# Designing a minibinder against a LytTR family regulator

The target was a LytTR family transcriptional regulator from Lacihabitans.

Target sequence: MKTKTREIVPNEIIHLVADINYTTIYFKDGTSFYSSYALGHFEKKHKLPSNFLRINRSIIINTDFLGKVKNEAGKMYAYLQNGNCFKISRRRTFLFSEFD

Starting binder sequence: MKLDKARVTFSSDKYEIRLFIERLDKDQVVSLDENQIPISVVAEVFEKKDGGELRLIKTKDFYFLFAVDGRSLEDKFENIAEFVIRKILKELEQ

Modelled complex:
């Protein structure tokens, strides 16, 4: 029996992660897909809504699922509502100045 | 005919991993990019016991959206298989 492919809707995506030759797309229900497109492909205009932000070389987050941003010893971290924590690269910390 | 399915078996001293790779129909594909080939993988992971007996310890599903490019579907399946096997083996070493 074939398994139905899930419809990929941006508001169900929590974050995207560069994973060697693939980009892993993580959904809020805990499932994931592997895309053969590089992470930068998803930053292109009209690929994802503007609430998706790249926070470092490896990660794009959906800010709708952002819980808090913490500065810990001069390093900025994004905490997602699912418990995941990711470092925000120095170049991108200005994107989160209002989350202090 | 079209290449739709593949079966891949990886075997080591401790584990045997069986992959069932299938190209899905385009009407099962969601709207991120119309130029993608959806592929599913079902992985069955077996632990090898002392007598060579296999015990199923894990089943995992993987879903891939592969860009349409000049590479054959056979090449795509091979790439997917290598990635999945290495990812599973890394998890088993934890």
């Amino acid at each position: 029996m074939k398994t139905k492919t899930r419809e990929i809707v941006p508001n169900e995506i929590i974050h995207l992660v560069a994973d060697i030759n693939y980009t892993t797309i993580y959904f809020k229900d805990g499932t994931s897909f592997y895309s053969s497109y590089a992470l930068g492909h998803f930053e292109k205009k009209h690929k994802l809504p503007s609430n998706f932000l790249r926070i470092n070389r490896s990660i794009i987050i959906n800010t709708d699922f952002l819980g808090k941003v913490k500065n810990e010893a001069g390093k900025m971290y994004a905490y997602l509502q699912n418990g995941n924590c990711f470092k925000i690269s120095r170049r991108r910390t200005f994107l989160f100045s209002e989350f202090d | 005919m079209k290449l739709d399915k593949a079966r891949v078996t990886f075997s080591s001293d401790k584990y045997e991993i069986r992959l069932f790779i299938e190209r899905l129909d385009k009407d099962q594909v969601v709207s991120l990019d119309e130029n993608q080939i959806p592929i599913s993988v079902v992985a069955e992971v077996f632990e090898k016991k002392d007598g060579g007996e296999l015990r199923l310890i894990k089943t995992k599903d993987f879903y891939f959206l592969f860009a349409v490019d000049g590479r054959s579907l056979e090449d795509k399946f091979e790439n997917i298989a290598e990635f999945v096997i290495r990812k599973i083996l890394k998890e088993l070493e934890q």

All structures and binding outcomes described here were predicted by computation, not measured.

## 1. Val30Lys and Leu32Phe

In a loop of the starting binder, Val30 rested against target Glu7 and Leu32 against target Ile8. The affinity prediction for Val30Lys with Leu32Phe was an improvement over the start.

Lys30 kept the Glu7 contact and formed backbone hydrogen bonds with target Arg6 and Ile8. Phe32 also bonded to the Ile8 backbone, and it settled among target Ile8, Pro10, Ile13, Phe42, Lys47 and Leu48. The larger ring probably filled this mostly hydrophobic patch better, though neither swap was tested alone. Both were kept, giving the working design.

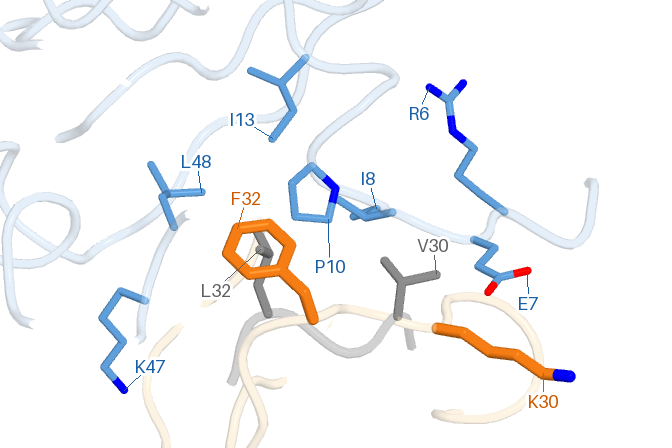
Leu32Phe and Val30Lys near target Arg6, Glu7, Ile8, Pro10, Ile13, Lys47 and Leu48, with old side chains gray, new ones orange and target residues blue. These views use one predicted model apiece and draw its polar contacts as dashes; the text goes by what most predictions agree on, which may be fewer bonds.

## 2. Val29Ser and Lys30Met

Binder Val29 lay against target Ile8 and Phe33, while Lys30 paired with the target backbone and touched Glu7. When Val29Ser and Lys30Met were introduced, the predicted verdict for binding was essentially no change.

Ser29 only grazed target Arg6, but Met30 reached target Arg6, Ile8, Phe27 and Phe33. The loop lost its backbone bonds to Arg6 and Ile8, so new hydrophobic packing may have offset lost pairing. Neither swap was kept.

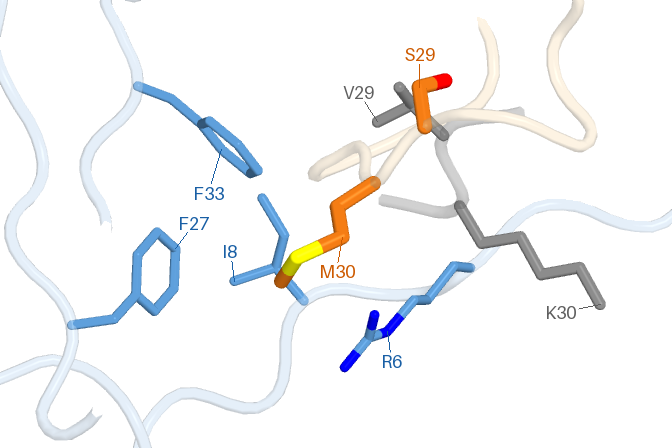
Lys30Met and Val29Ser near target Arg6, Ile8, Phe27 and Phe33, with the old binder overlaid on the new pose.

## 3. Leu24Tyr and Ala67Thr

Binder Leu24, in a loop, touched target Thr3. Ala67, on binder strand 4, made a backbone hydrogen bond to target Ser36 and leaned on Tyr37. Carrying Leu24Tyr and Ala67Thr, the binder was predicted to be severely impaired in binding relative to the working design.

It could not be placed reliably on the target, leaving no contacts to explain the loss. Either larger side chain might have caused crowding. Both swaps were dropped.

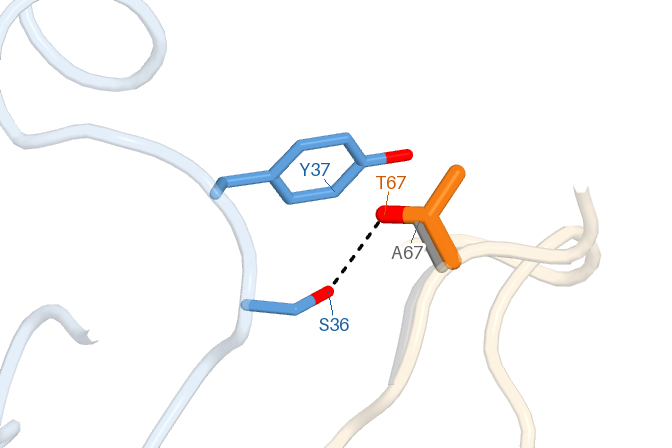
Ala67Thr beside target Ser36 and Tyr37.

## 4. Phe62Tyr

Phe62, on binder strand 4, lay against target Tyr34. The Phe62Tyr swap was about neutral with respect to predicted affinity.

Tyr62 met the same residue, and its hydroxyl found no hydrogen-bond partner on the target. The two rings appeared interchangeable here, and the working design retained phenylalanine.

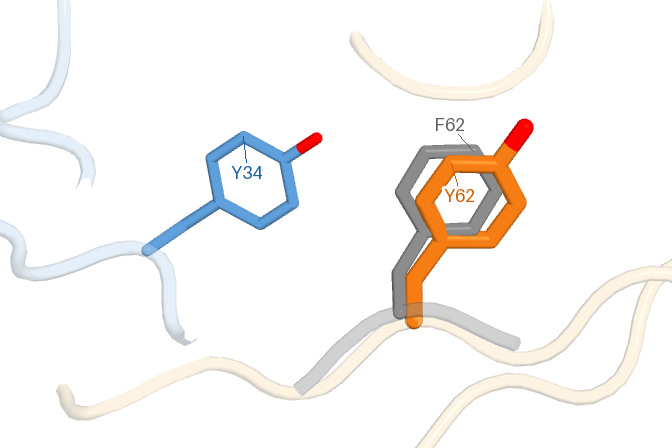
Phe62Tyr beside target Tyr34.

## 5. Phe62Gly and Phe66Tyr

Along binder strand 4, Phe62 touched target Tyr34, and Phe66 touched target Tyr22 and Ser36. The affinity prediction for Phe62Gly with Phe66Tyr showed no real departure from the working design.

Gly62 had no lasting contact, whereas Tyr66 kept the old packing and added a hydrogen bond to target Tyr22. Either the ring at 62 mattered little, or the new bond made up for its removal. The pair was not adopted.

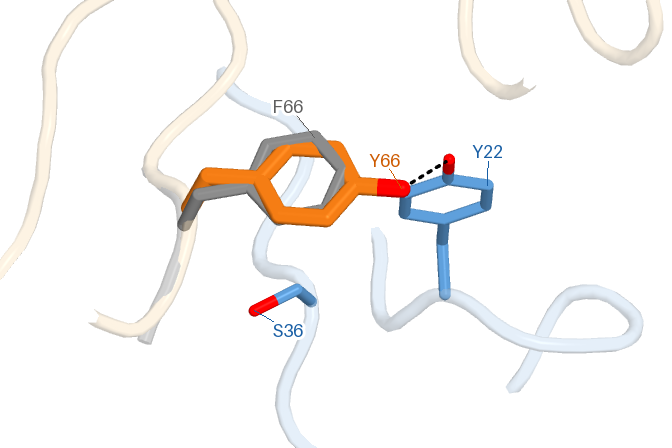
Phe66Tyr beside target Tyr22 and Ser36.

## 6. Asp27Tyr and Asp61Glu

Asp27 in the binder loop only brushed target Thr5, and Asp61 on strand 4 hardly reached target Met1. With Asp27Tyr and Asp61Glu introduced, the computed verdict for binding was little or no change.

Tyr27 still only brushed Thr5, and Glu61 made no consistent contact. Both positions seemed too peripheral for these larger side chains to help. The working design stood.

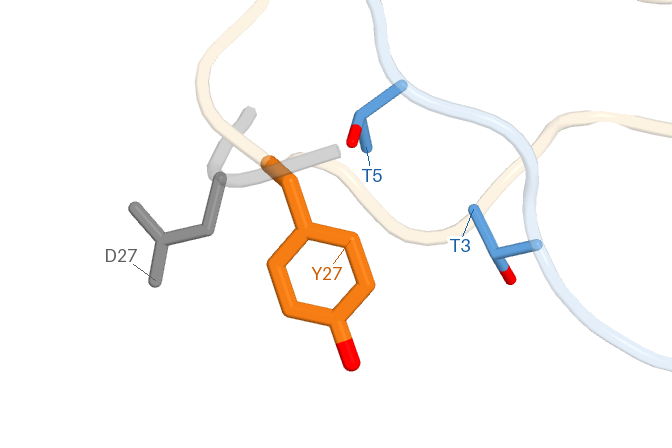
Asp27Tyr near target Thr3 and Thr5.

## 7. Asp61Glu and Leu65Tyr

Binder Asp61 sat at the fringe, by target Met1. Leu65, on the same strand, packed against target Ile8 and Phe33 and paired with the backbone of target Tyr34 and Ser36. Carrying Asp61Glu and Leu65Tyr, the binder was impaired in modelled binding relative to the working design.

Glu61 grazed target Lys4, and Tyr65 kept leucine's contacts. However, the binder loop lost backbone bonds from Gln28 to target Arg6 and from Lys30 to target Ile8, along with Val29's packing against Ile8. Since Asp61Glu had been tolerated in design 6, the likelier cause was the bulky tyrosine displacing the loop. Neither swap was kept.

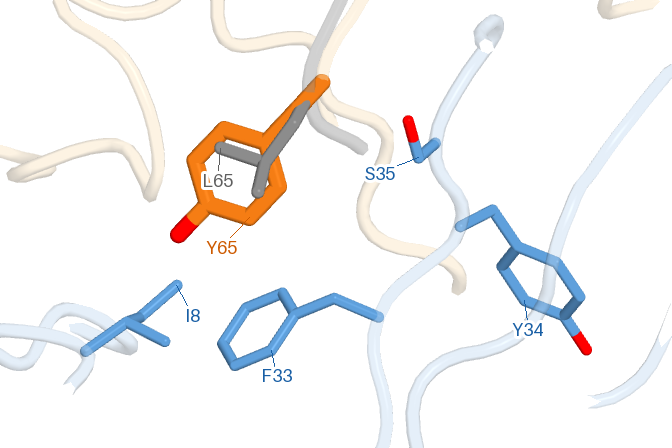
Leu65Tyr among target Ile8, Phe33, Tyr34 and Ser35.

## 8. Phe32Ile and Gln36Arg

Binder Phe32 filled the patch around target Ile8, Phe42 and Leu48, and Gln36, on strand 3, lay against target Tyr37. The Phe32Ile and Gln36Arg swaps greatly reduced predicted affinity.

No dependable bound arrangement emerged. Isoleucine lacks the ring's reach, and arginine adds length and charge, so both sites may have suffered. The design was discarded.

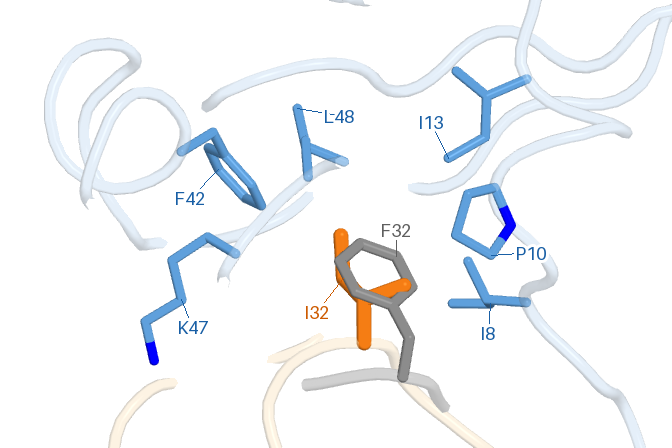
Phe32Ile with target Ile8, Pro10, Ile13, Phe42, Lys47 and Leu48.

## 9. Gln28Asp and Phe83Lys

Gln28 in the binder loop paired with the backbone of target Arg6. Phe83, on the binder helix, rested against target Asp19, Tyr22 and Tyr34. The affinity prediction for Gln28Asp with Phe83Lys was a steep decline from the working design.

The binder's position became too uncertain to assign contacts. Lysine could in principle pair with target Asp19, but it probably replaced a ring poorly beside two tyrosines. Asp28 may also have contributed, and both swaps were dropped.

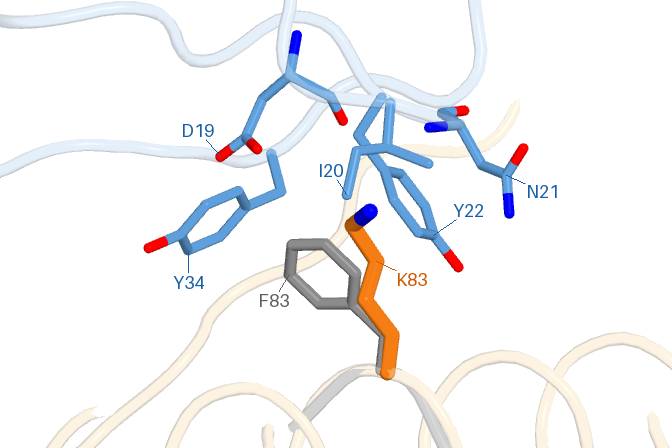
Phe83Lys, overlaid on the earlier design's pose, near target Asp19, Ile20, Asn21, Tyr22 and Tyr34.

## 10. Ile80Gln

Ile80, on the binder helix, had only glancing contact with target Tyr22. When Ile80Gln was introduced, the predicted verdict for binding was impairment.

Gln80 gained a backbone hydrogen bond with Tyr22, while binder Phe66 lost its contact with target Ser36. A polar residue may have unsettled the local hydrophobic packing by more than the new bond repaid. Isoleucine stayed.

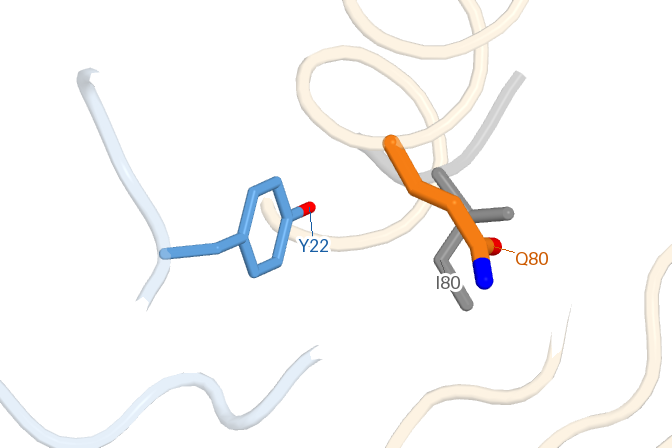
Ile80Gln beside target Tyr22.

## 11. Glu22Arg and Ser31Leu

Binder Glu22, on strand 2, had no regular target partner, while Ser31 in the loop touched target Ile8. Carrying Glu22Arg and Ser31Leu, the binder was expected to bind more weakly than the working design.

Neither new residue held a contact. Binder Lys30 and Phe32 lost their backbone bonds to target Ile8, although binder Asp33 gained packing and a hydrogen bond with target Tyr37. Leucine may have distorted the loop between those backbone bonds, but an effect of the charge reversal could not be excluded. Neither swap went forward.

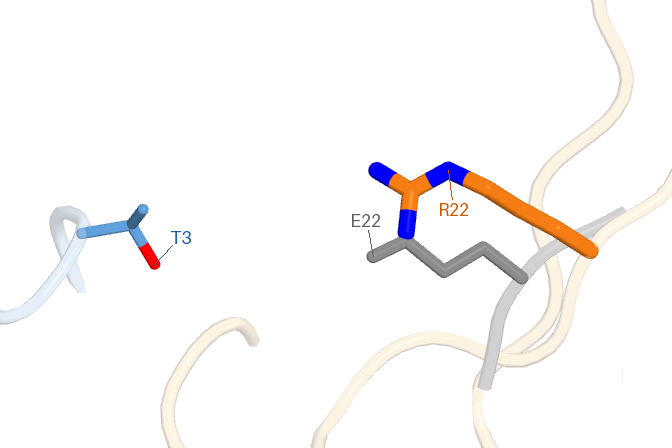
Glu22Arg shown with target Thr3.

## 12. Val29Leu and Phe62Arg

Binder Val29 nestled against target Ile8 and Phe33, and binder Phe62 against target Tyr34. The Val29Leu and Phe62Arg swaps sharply reduced computed affinity.

The complex could not be modelled with confidence, so the cause remained open. Losing the ring at 62 had been tolerated in design 5, which pointed tentatively to arginine's charge or leucine's different shape. The working design was unchanged.

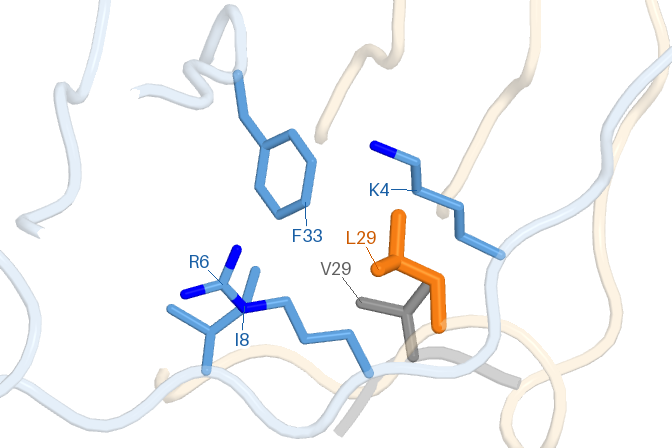
Val29Leu near target Lys4, Arg6, Ile8 and Phe33.

## 13. Gln28His and Lys87Ser

Binder Gln28 bonded to the backbone of target Arg6, and Lys87, on the helix, lightly touched target Asp19 and Tyr34. The affinity prediction for Gln28His with Lys87Ser was a decline from the working design.

His28 kept the backbone bond and added contact with target Lys4. Ser87 no longer engaged the target, and binder Phe32 slipped off target Pro10. Removing a positive charge near Asp19 or shifting the loop could each have been responsible. Both swaps were set aside.

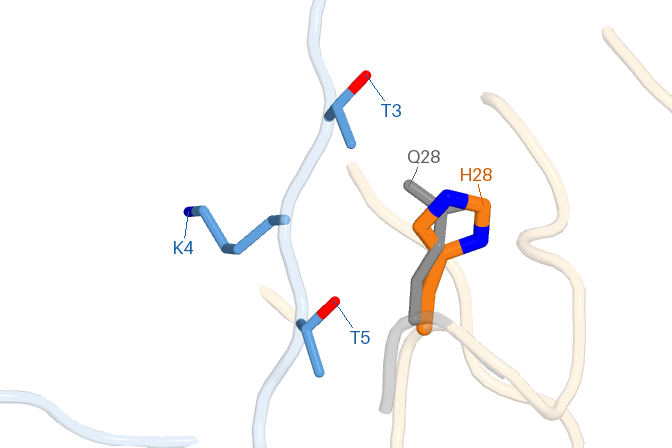
Gln28His near target Thr3, Lys4 and Thr5.

## 14. Gln28Asn and Phe32Ile

In the binder loop, Gln28 paired with target Arg6, while Phe32 paired with target Ile8 and covered the hydrophobic patch. With Gln28Asn and Phe32Ile introduced, the modelled verdict for binding was impairment.

Asn28 kept its pairing and added a backbone hydrogen bond with target Thr5. Ile32 touched only Ile8 and lost its backbone bond, and binder Val29 drew away from Ile8. The vacated patch was the likeliest cause, consistent with design 8, although Phe32Ile was never tested alone. Neither swap was kept.

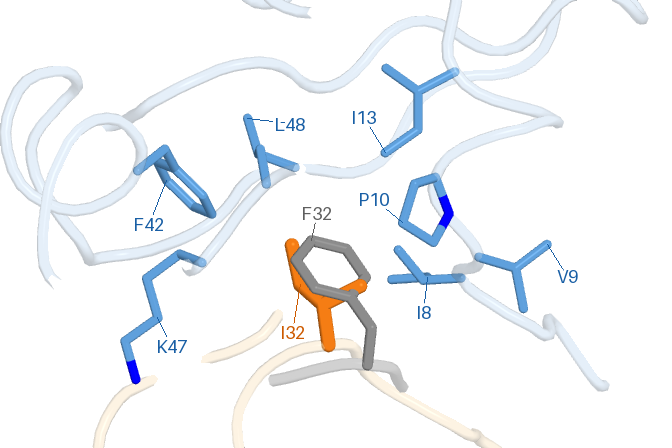
Phe32Ile with target Ile8, Val9, Pro10, Ile13, Phe42, Lys47 and Leu48.

## 15. Glu22His and Phe83Tyr

Binder Glu22 lacked a stable contact, whereas binder Phe83 met target Asp19, Tyr22 and Tyr34. Carrying Glu22His and Phe83Tyr, the binder was roughly unchanged in predicted binding relative to the working design.

His22 remained unengaged. Tyr83 stayed against both target tyrosines and hydrogen-bonded to Asp19. The ring probably preserved what mattered, while the new bond may only have repaid the cost of stripping water from the polar groups. The swaps were not adopted.

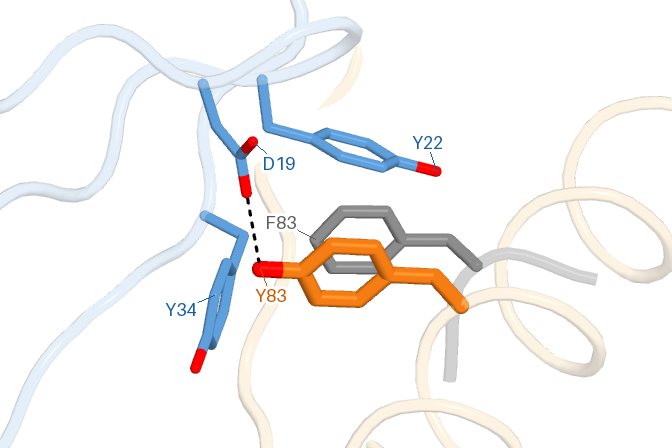
Phe83Tyr among target Asp19, Tyr22 and Tyr34.

## 16. Ala67Lys and Asn79Asp

Binder Ala67 made a backbone hydrogen bond to target Ser36 and touched Tyr37, and Asn79, on the binder helix, hydrogen-bonded to target Tyr22. The Ala67Lys and Asn79Asp swaps enhanced predicted affinity.

The contacts did not explain the gain: Lys67 had the same partners as alanine, and Asp79 merely skimmed Tyr22. Lysine's long chain might have covered more of the Tyr37 ring, but neither swap could be credited alone. Both entered the working design.

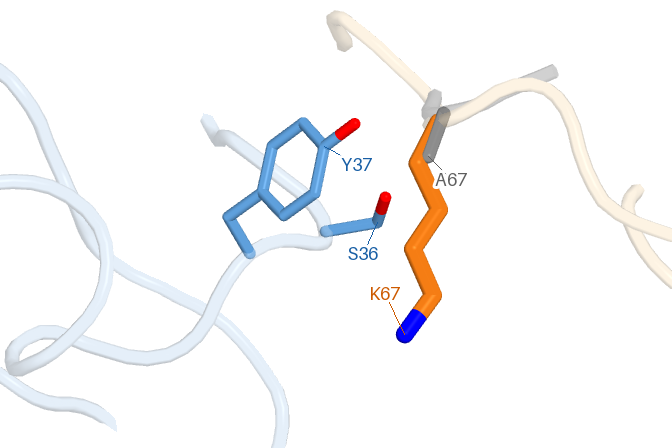
Ala67Lys beside target Ser36 and Tyr37.

## 17. Arg86Tyr

Arg86, on the binder helix, had no persistent contact with the target. The affinity prediction for Arg86Tyr was an improvement over the updated working design.

Tyr86 packed against target Ile20, and binder Phe83, a helical turn away, now reached Ile20 too. Binder Lys87 lost contact with target Tyr34. The ring probably helped by extending the interface over a hydrophobic side chain that arginine had left uncovered. The swap was carried forward.

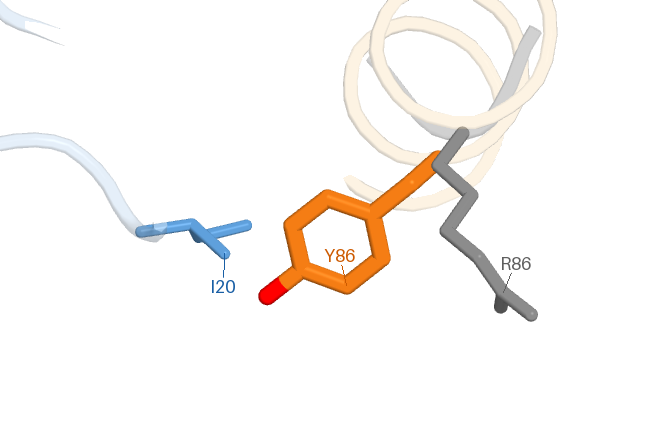
Arg86Tyr beside target Ile20.

## 18. Leu65Met and Ile80Met

Binder Leu65 lay against target Phe33 and paired with the backbone of Tyr34 and Ser36, while binder Ile80 grazed target Tyr22. When Leu65Met and Ile80Met were introduced, the computed verdict for binding was impairment.

Both methionines reproduced the old contacts, and binder Ser31 gained one with target Ile8, so the contacts gave no clear reason. Flexible methionines may have supported the interface less firmly than the branched residues. Neither was kept.

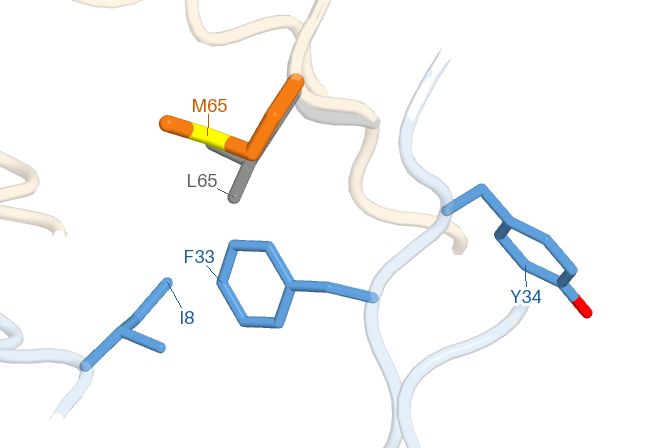
Leu65Met near target Ile8, Phe33 and Tyr34.

## 19. Phe62Trp and Phe66Glu

On binder strand 4, Phe62 still touched target Tyr34, and Phe66 touched target Tyr22 and Ser36. Carrying Phe62Trp and Phe66Glu, the binder was improved in predicted binding relative to the working design.

Trp62 stayed against Tyr34. Glu66 gave up Ser36 but both packed against and hydrogen-bonded to Tyr22. Elsewhere, binder Phe32 lost its backbone bond to target Ile8 and its contact with Ile13. A broader ring and a new hydrogen bond may together have outweighed those losses; a bond to Tyr22 had brought no net gain in design 5, where position 62 had no ring. Both swaps were kept.

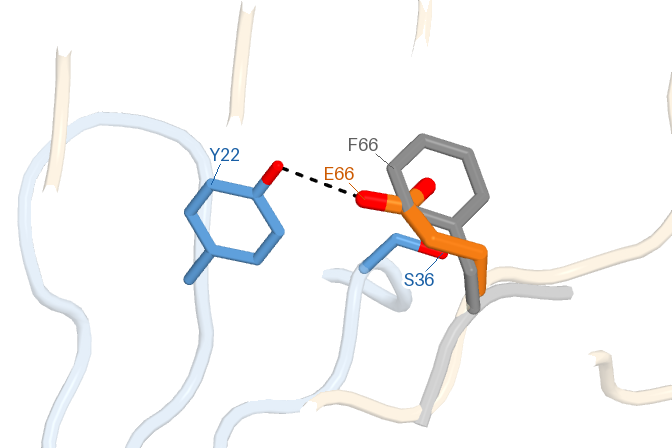
Phe66Glu beside target Tyr22 and Ser36.

## What the target wanted from a binder

Design 19 was the best overall, with a confidently modelled interface and far better predicted binding than the start. It carried Val30Lys, Leu32Phe, Phe62Trp, Phe66Glu, Ala67Lys, Asn79Asp and Arg86Tyr.

Final binder sequence: MKLDKARVTFSSDKYEIRLFIERLDKDQVKSFDENQIPISVVAEVFEKKDGGELRLIKTKDWYFLEKVDGRSLEDKFEDIAEFVIYKILKELEQ

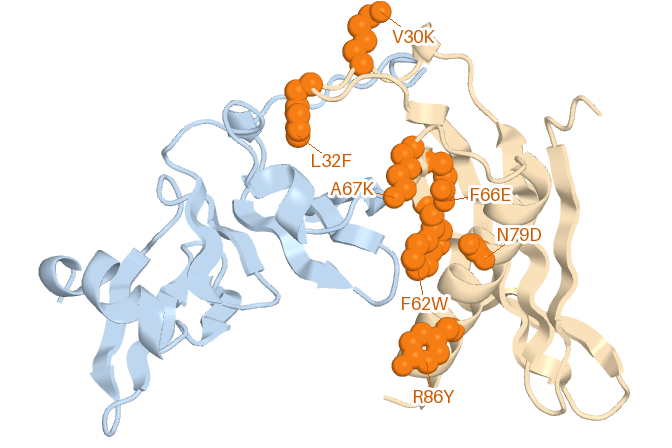
The whole final complex, with the target pale blue, the binder pale orange and side chains that differ from the start as orange spheres.

The predictions favored a binder that gripped with a loop, a strand and a helix. In the loop, positions 28 and 30 paired with the target backbone at Arg6 and Ile8, Val29 met target Phe33, and Asp33 formed a salt bridge with target Lys47. An aromatic ring at 32 best covered the patch around target Ile8, Pro10, Phe42 and Leu48.

On strand 4, binder positions 63, 65 and 67 made backbone bonds with target Tyr34 and Ser36. The favored combination had leucine at 65, a large aromatic at 62 together with a hydrogen-bond partner for target Tyr22 at 66, and lysine at 67 together with aspartate at helix position 79. Further along the helix, the predictions favored rings at 83 and 86 over target Ile20, Tyr22 and Tyr34, with Lys87 retained beside target Asp19.

The predictions argued against glutamine at binder position 80. Less certainly, because these swaps came in pairs, they also disfavored isoleucine at 32, tyrosine or methionine at 65, leucine at 29 or 31, and a positive charge in place of the rings at 62 or 83. An added hydrogen bond was often not enough to improve predicted binding, and the clearest gain from a single swap came from placing a ring against an unused hydrophobic side chain of the target.